# Editing a minibinder against dynein light chain roadblock

The target is dynein light chain roadblock, from Bilateria.

Target sequence: MSQEVEETLKRIQSHKGVVGTIVVNNEGIPVKSTLDNTTTVQYAGLMSQLADKARSVVRDLDPSNDMTFLRVRSKKHEIMVAPDKDFILIVIQNPTD

Starting binder: MSVEERKKLYDIMKDFIIDYAKKNGIELEPVPNAFNPEYKDKVVLPFYDLKKGEPVEVVYIWPGEGEEFKKRFLN

Folding the sequences together gives this model.
Amino acid sequence: MSQEVEETLKRIQSHKGVVGTIVVNNEGIPVKSTLDNTTTVQYAGLMSQLADKARSVVRDLDPSNDMTFLRVRSKKHEIMVAPDKDFILIVIQNPTD
Amino acid sequence: MSVEERKKLYDIMKDFIIDYAKKNGIELEPVPNAFNPEYKDKVVLPFYDLKKGEPVEVVYIWPGEGEEFKKRFLN
């Protein structure tokens, strides 16, 4: 499990334009990151709460639906948040569009 | 999700994001009338970050684009 996560993080980090990758557990605590600790904690906390709220709202509105991806795009960065059953994957990259 | 459910998601998340960002020192101004009923698999919430002076876009996505993202990076 941790070896598979580490291999996945290396593949993600090798993609063109990827600035950082963070794996966050279901409690919002970062368990793996390619970024400094301060940045990691800020992204993990902000994005996990945002994702949790969005998943809750979707479930309330349509119980048969599931949120699979959240994207926050700014001028300098694009933050992709992909929840999974065991963790939340956060990828920060330079905008490609 | 129906168009009505997507609109409710849009409205709820818009208000949540503004309030949540403010509690974290980020002032976001929503783009008025930005809900797009033609997007069946996503809800797009554009904002303007008042302190940084730049646009910020939050996209909420369910099956389809999210699976393609996971394939691109997790494969």

All structures and outcomes here are computed predictions, and none has been tested experimentally.

## Leu9 to Phe and Phe16 to Ser

This pair of edits in the binder's first helix leaves predicted binding about the same. Phe9 keeps leucine's contacts with target Val57 and Val58 and adds Ala54, while the small Ser16 loses target Leu50. A hydrophobic gain may offset a hydrophobic loss. The starting design remains the running best.

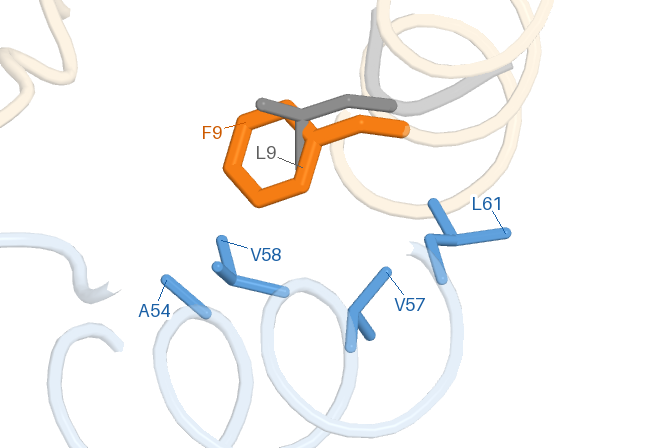
Leu9 to Phe, with the old side chain gray, the new one orange, and target Ala54, Val57, Val58 and Leu61 blue. These views use one predicted model apiece and draw its polar contacts as dashes; only those that persist from model to model count as bonds in the text.

## Leu74 to Phe and Asn75 to Ile

The calculation is indifferent to these C-terminal edits. Phe74 still rests on target Leu89 and also reaches Thr8, but Ile75 loses the backbone hydrogen bond to target Arg11. The extra hydrophobic bulk brings no apparent net benefit, and neither edit is kept.

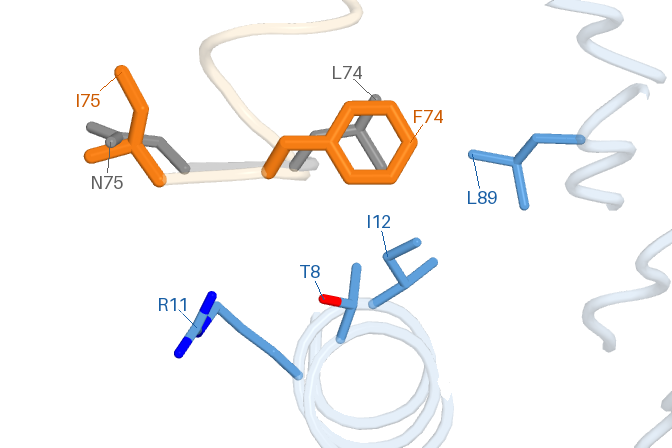
Leu74 to Phe and Asn75 to Ile beside target Thr8, Arg11, Ile12 and Leu89.

## Trp62 to Phe and Gly66 to Phe

With phenylalanine at both positions, the variant comes out level in the prediction. Loop residue 62 trades target Asn65 for Val58 and gains a backbone hydrogen bond to Thr68. In the second helix, Phe66 lies against target Thr68 and Phe69, which glycine hardly reaches. The added contacts do not displace the running best.

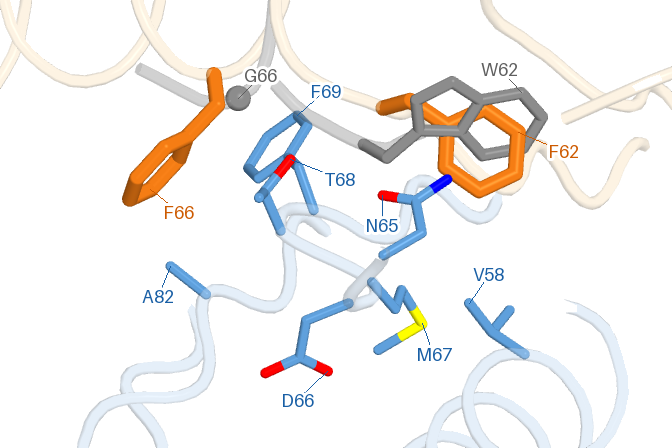
Trp62 to Phe and Gly66 to Phe near target Val58, Asn65, Thr68 and Phe69.

## Met1 to Trp and Arg72 to Leu

This variant is predicted to bind far more weakly and is dropped. In the running best, Met1 touches target Leu61 and Asp62, and the backbone of Arg72, in the second helix, hydrogen-bonds to target His15. The edited binder cannot be placed reliably, so there are no new contacts to interpret.

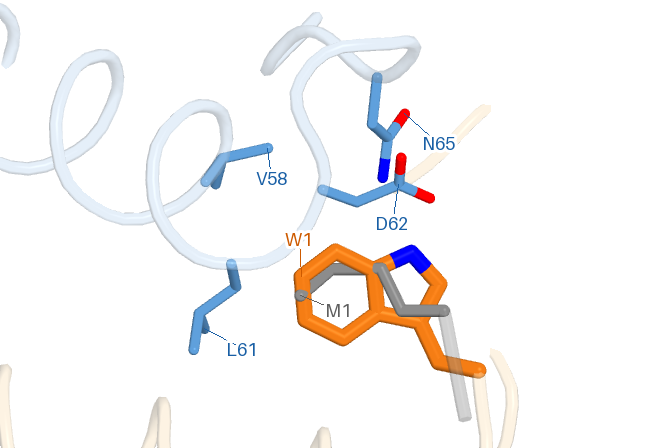
Met1 to Trp, shown with target Val58, Leu61, Asp62 and Asn65.

## Tyr60 to Ile and Ile61 to Ala

These edits in the binder's third strand come out ahead in the prediction, and both enter the running best. Ile60 keeps tyrosine's contacts with target Ala54 and Met67 and adds Leu70. Ala61 preserves the backbone pairing with target Thr68 and Phe69. A branched, strand-favoring isoleucine may suit this nonpolar patch better than tyrosine, although neither edit is tested alone.

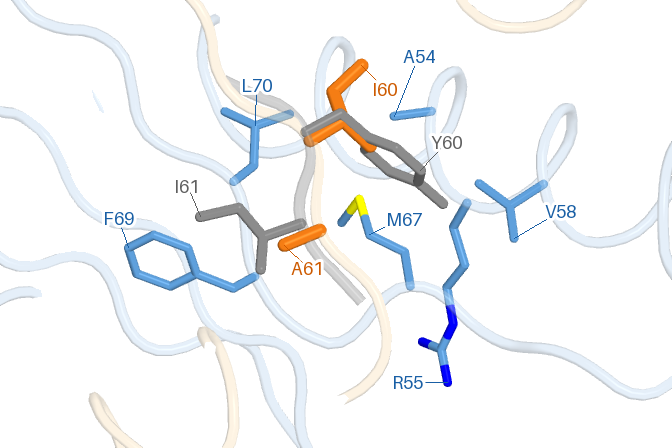
Tyr60 to Ile and Ile61 to Ala among target Ala54, Met67, Phe69 and Leu70.

## Ala61 to Tyr and Leu74 to Asp

Predicted binding hardly moves with this pair, so the running best stands. Tyr61 retains the strand pairing, leans on target Arg71 and hydrogen-bonds to it. The charged Asp74 gives up leucine's contact with target Leu89 and the backbone hydrogen bond to Arg11. The effects may cancel.

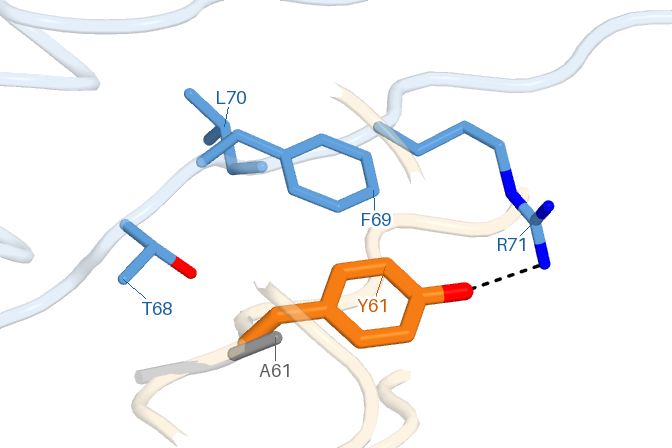
Ala61 to Tyr alongside target Thr68, Phe69, Leu70 and Arg71.

## Met1 to Tyr and Pro63 to Tyr

The calculation disfavors these two loop tyrosines. Tyr1 keeps target Leu61 and Asp62, adds Asn65 and hydrogen-bonds to the Val58 backbone, while Tyr63 only grazes the target. Binder Ala61 loses target Phe69, and binder Trp62 loses target Asn65. Those losses might outweigh the gains, but the cause is unclear.

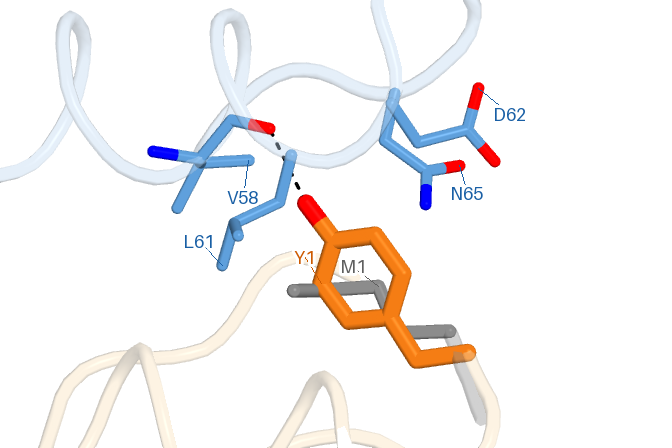
Met1 to Tyr near target Val58, Leu61, Asp62 and Asn65.

## Tyr20 to Leu and Asn36 to Lys

The prediction is roughly a tie, and neither edit is carried forward. In the first helix, Leu20 keeps target Leu46 and Gln49 and adds Leu50, but has no hydroxyl to bond with the Leu46 backbone. Nonpolar contact may compensate. Loop residue 36 has no lasting target contact in either form.

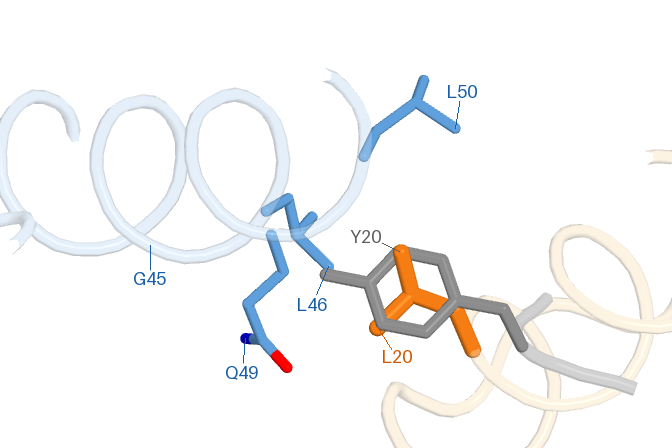
Tyr20 to Leu facing target Gly45, Leu46, Gln49 and Leu50.

## Glu57 to Tyr and Trp62 to Leu

This variant is neither favored nor disfavored by the calculation. Tyr57 loses the salt bridge to target Arg71 but still pairs with Arg73 through the backbone, which needs no particular side chain. Leu62 exchanges target Asn65 for the nonpolar Val58. The running best is unchanged.

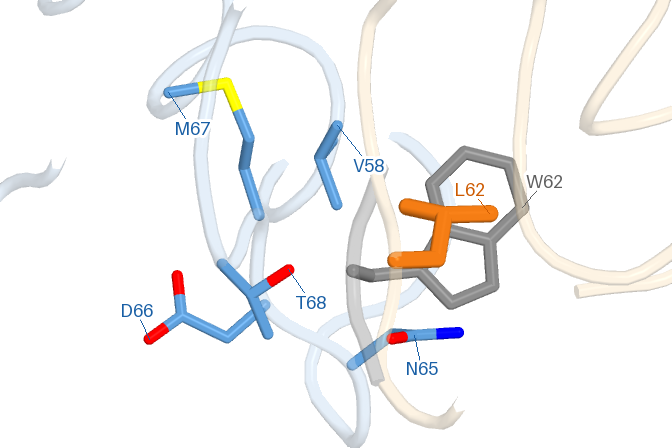
Trp62 to Leu with target Val58, Asn65, Met67 and Thr68.

## Pro55 to His and Lys70 to Trp

Together these edits make little difference to predicted binding and are set aside. Strand residue 55 stays at the fringe of the interface. Trp70, in the second helix, settles against target Ala82 and Leu89, but binder Phe69 loses the former and binder Leu74 the latter. Tryptophan seems merely to take over its neighbors' contacts.

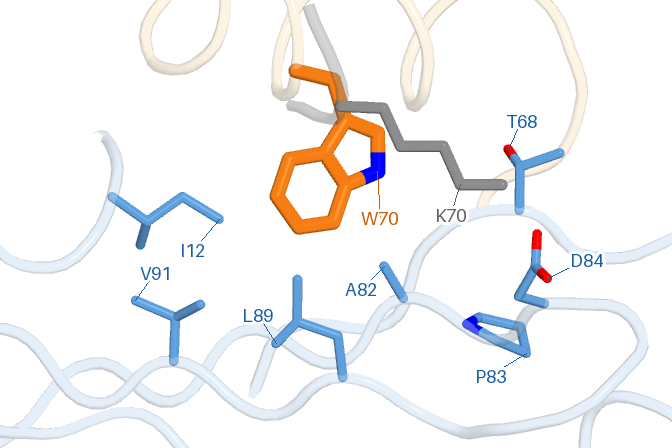
Lys70 to Trp near target Ala82, Pro83, Leu89 and Val91.

## Val59 to Glu and Trp62 to Asn

This more polar variant is predicted to bind about as tightly as the running best, which stays. Glu59 keeps its strand pairing and forms a salt bridge with target Arg71, while binder Glu57 switches its bridge from that arginine to target Arg73. Asn62 loses tryptophan's contact with target Asn65. Exposed salt bridges compete with water, which may limit the gain.

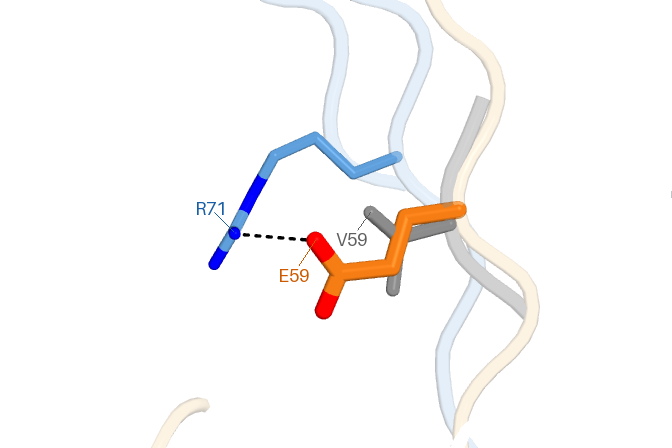
Val59 to Glu beside target Arg71.

## Glu5 to Lys and Pro63 to Arg

With these edits the binder is predicted to bind far more tightly, and both join the running best. Glu5, in the first helix, holds a negative charge near target Asp62. Lys5 removes that repulsion and hydrogen-bonds to the backbone of target Leu61.

Arg63, like proline, only skims the target, though nearby binder Glu65 gains contact with target Phe69 and a salt bridge to Arg71. Charge relief is the simplest inference, but replacing a rigid proline could also help the loop settle.

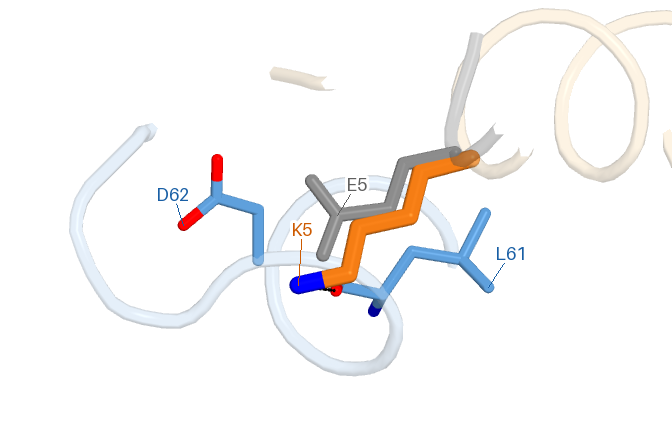
Glu5 to Lys next to target Leu61 and Asp62.

## Met1 to Arg and Arg63 to Asn

This pair comes out behind in the prediction. Asn63 gains hydrogen bonds with target Asn65, Asp66 and Thr68, but Arg1 loses methionine's contact with target Asp62. Binder Lys5 also stops resting on target Leu61, and binder Ile17 on target Leu50. A less well seated first helix may cost more than the loop gains.

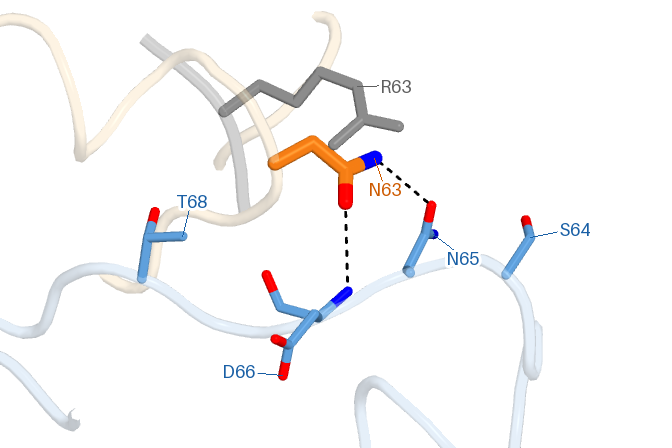
Arg63 to Asn with target Ser64, Asn65, Asp66 and Thr68.

## Met1 to Trp and Leu9 to Tyr

The calculation strongly disfavors these larger side chains. Trp1 adds target Val58 and Leu61 and a hydrogen bond to Asp62, while Tyr9 adds target Leu61 and bonds to the Ala54 backbone. Elsewhere, binder Ile17 loses target Leu50, and binder Glu65 its salt bridge. The bulk may shift the binder, though the contacts hardly explain so large a drop.

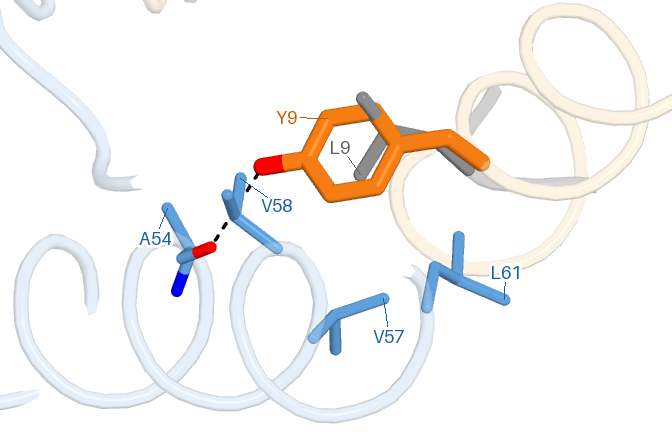
Leu9 to Tyr against target Ala54, Val57, Val58 and Leu61.

## Ile60 to Tyr and Asn75 to Ser

Predicted binding is far weaker for this variant. Tyr60 keeps isoleucine's partners and adds target Leu50, while residue 75 remains peripheral. Binder Trp62 loses target Asn65, and binder Lys42 approaches the like-charged target Arg71. Given the earlier gain with Ile60, tyrosine is the likelier cause, although it is not isolated.

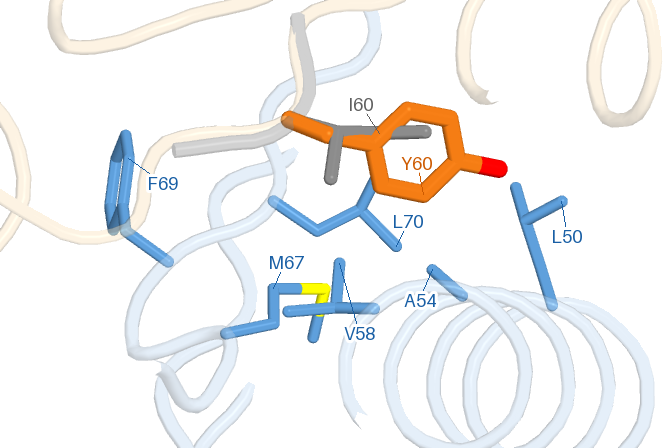
Ile60 to Tyr among target Leu50, Ala54, Met67 and Leu70.

## Tyr20 to Thr and Arg63 to Met

These edits fall behind the running best in the prediction. Thr20 loses tyrosine's hydrogen bonds and close contact with target Leu46 and Gln49, and Met63 makes little contact. Since leucine at position 20 is tolerated in an earlier variant, threonine may lack the reach, though losing Arg63 could also matter.

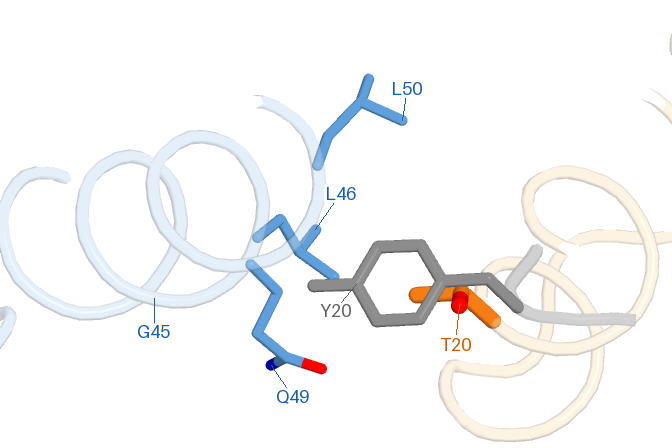
Tyr20 to Thr opposite target Gly45, Leu46, Gln49 and Leu50.

## Met1 to Arg and Ile60 to Leu

This combination is predicted to bind more weakly. Leu60 touches target Ala54, Met67 and Leu70 just as isoleucine does, while Arg1 again lets go of target Asp62. Either the detached N-terminus or leucine's different shape could be responsible.

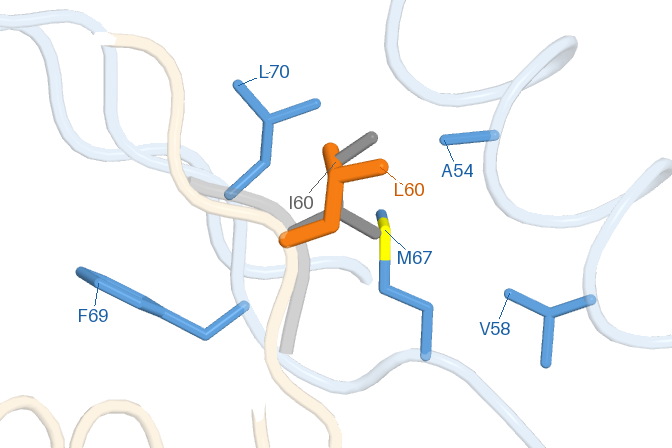
Ile60 to Leu near target Ala54, Met67 and Leu70.

## Met1 to Arg and Phe16 to Asp

The two charged replacements are disfavored by the calculation. Asp16 forms a salt bridge with target Lys53 but loses Leu50, as does binder Ile17, and Arg1 has no stable partner. The bridge apparently cannot repay those losses.

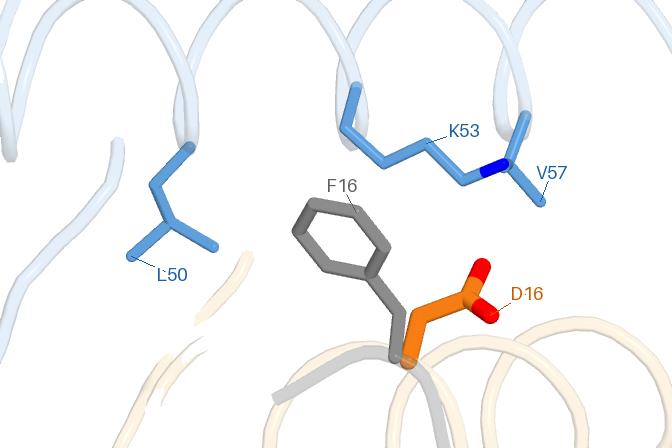
Phe16 to Asp beside target Leu50, Lys53 and Val57.

## The overall best design

The best design carries Glu5 to Lys, Tyr60 to Ile, Ile61 to Ala and Pro63 to Arg. It is predicted to bind far more tightly than the start, with a confidently modelled interface.

Final sequence: MSVEKRKKLYDIMKDFIIDYAKKNGIELEPVPNAFNPEYKDKVVLPFYDLKKGEPVEVVIAWRGEGEEFKKRFLN

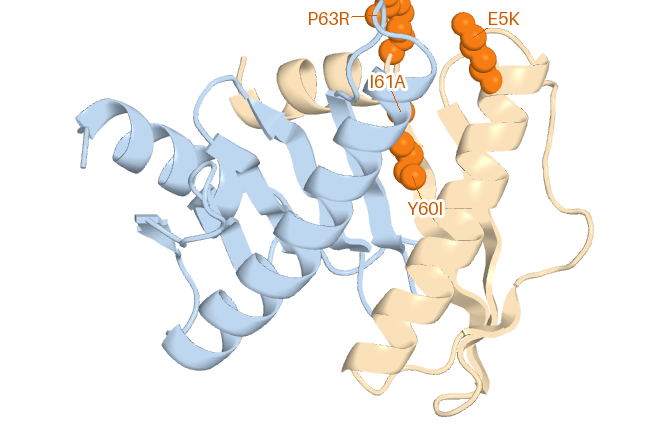
The final complex, with the target pale blue, the binder pale orange and side chains that differ from the start as orange spheres.

## What this target wants from a binder

The predictions favor a first helix whose nonpolar face (Leu9, Ile12, Met13, Phe16 and Ile17) covers target Leu50, Ala54, Val57 and Val58, with tyrosine or leucine at binder position 20. They prefer lysine to glutamate at position 5, near target Asp62, at least together with binder Arg63.

The binder's third strand pairs with the target backbone at Thr68, Phe69, Arg71 and Arg73. Binder positions 57, 59 and 61 tolerate different side chains, whereas position 60 appears to prefer a compact, branched isoleucine. In the second helix, binder Phe69, Phe73 and Leu74 supply hydrophobic cover for target Ile12, Met80 and Leu89.

The calculations argue against tyrosine at binder position 60 and against replacing Met1 with an aromatic residue or arginine. Every such replacement falls behind, though always alongside another edit. Tyr9, Asp16 and Thr20 are suspect with the same caveat. Extra bulk or hydrogen bonds alone are a poor guide to predicted affinity, since a local gain often comes with a loss elsewhere.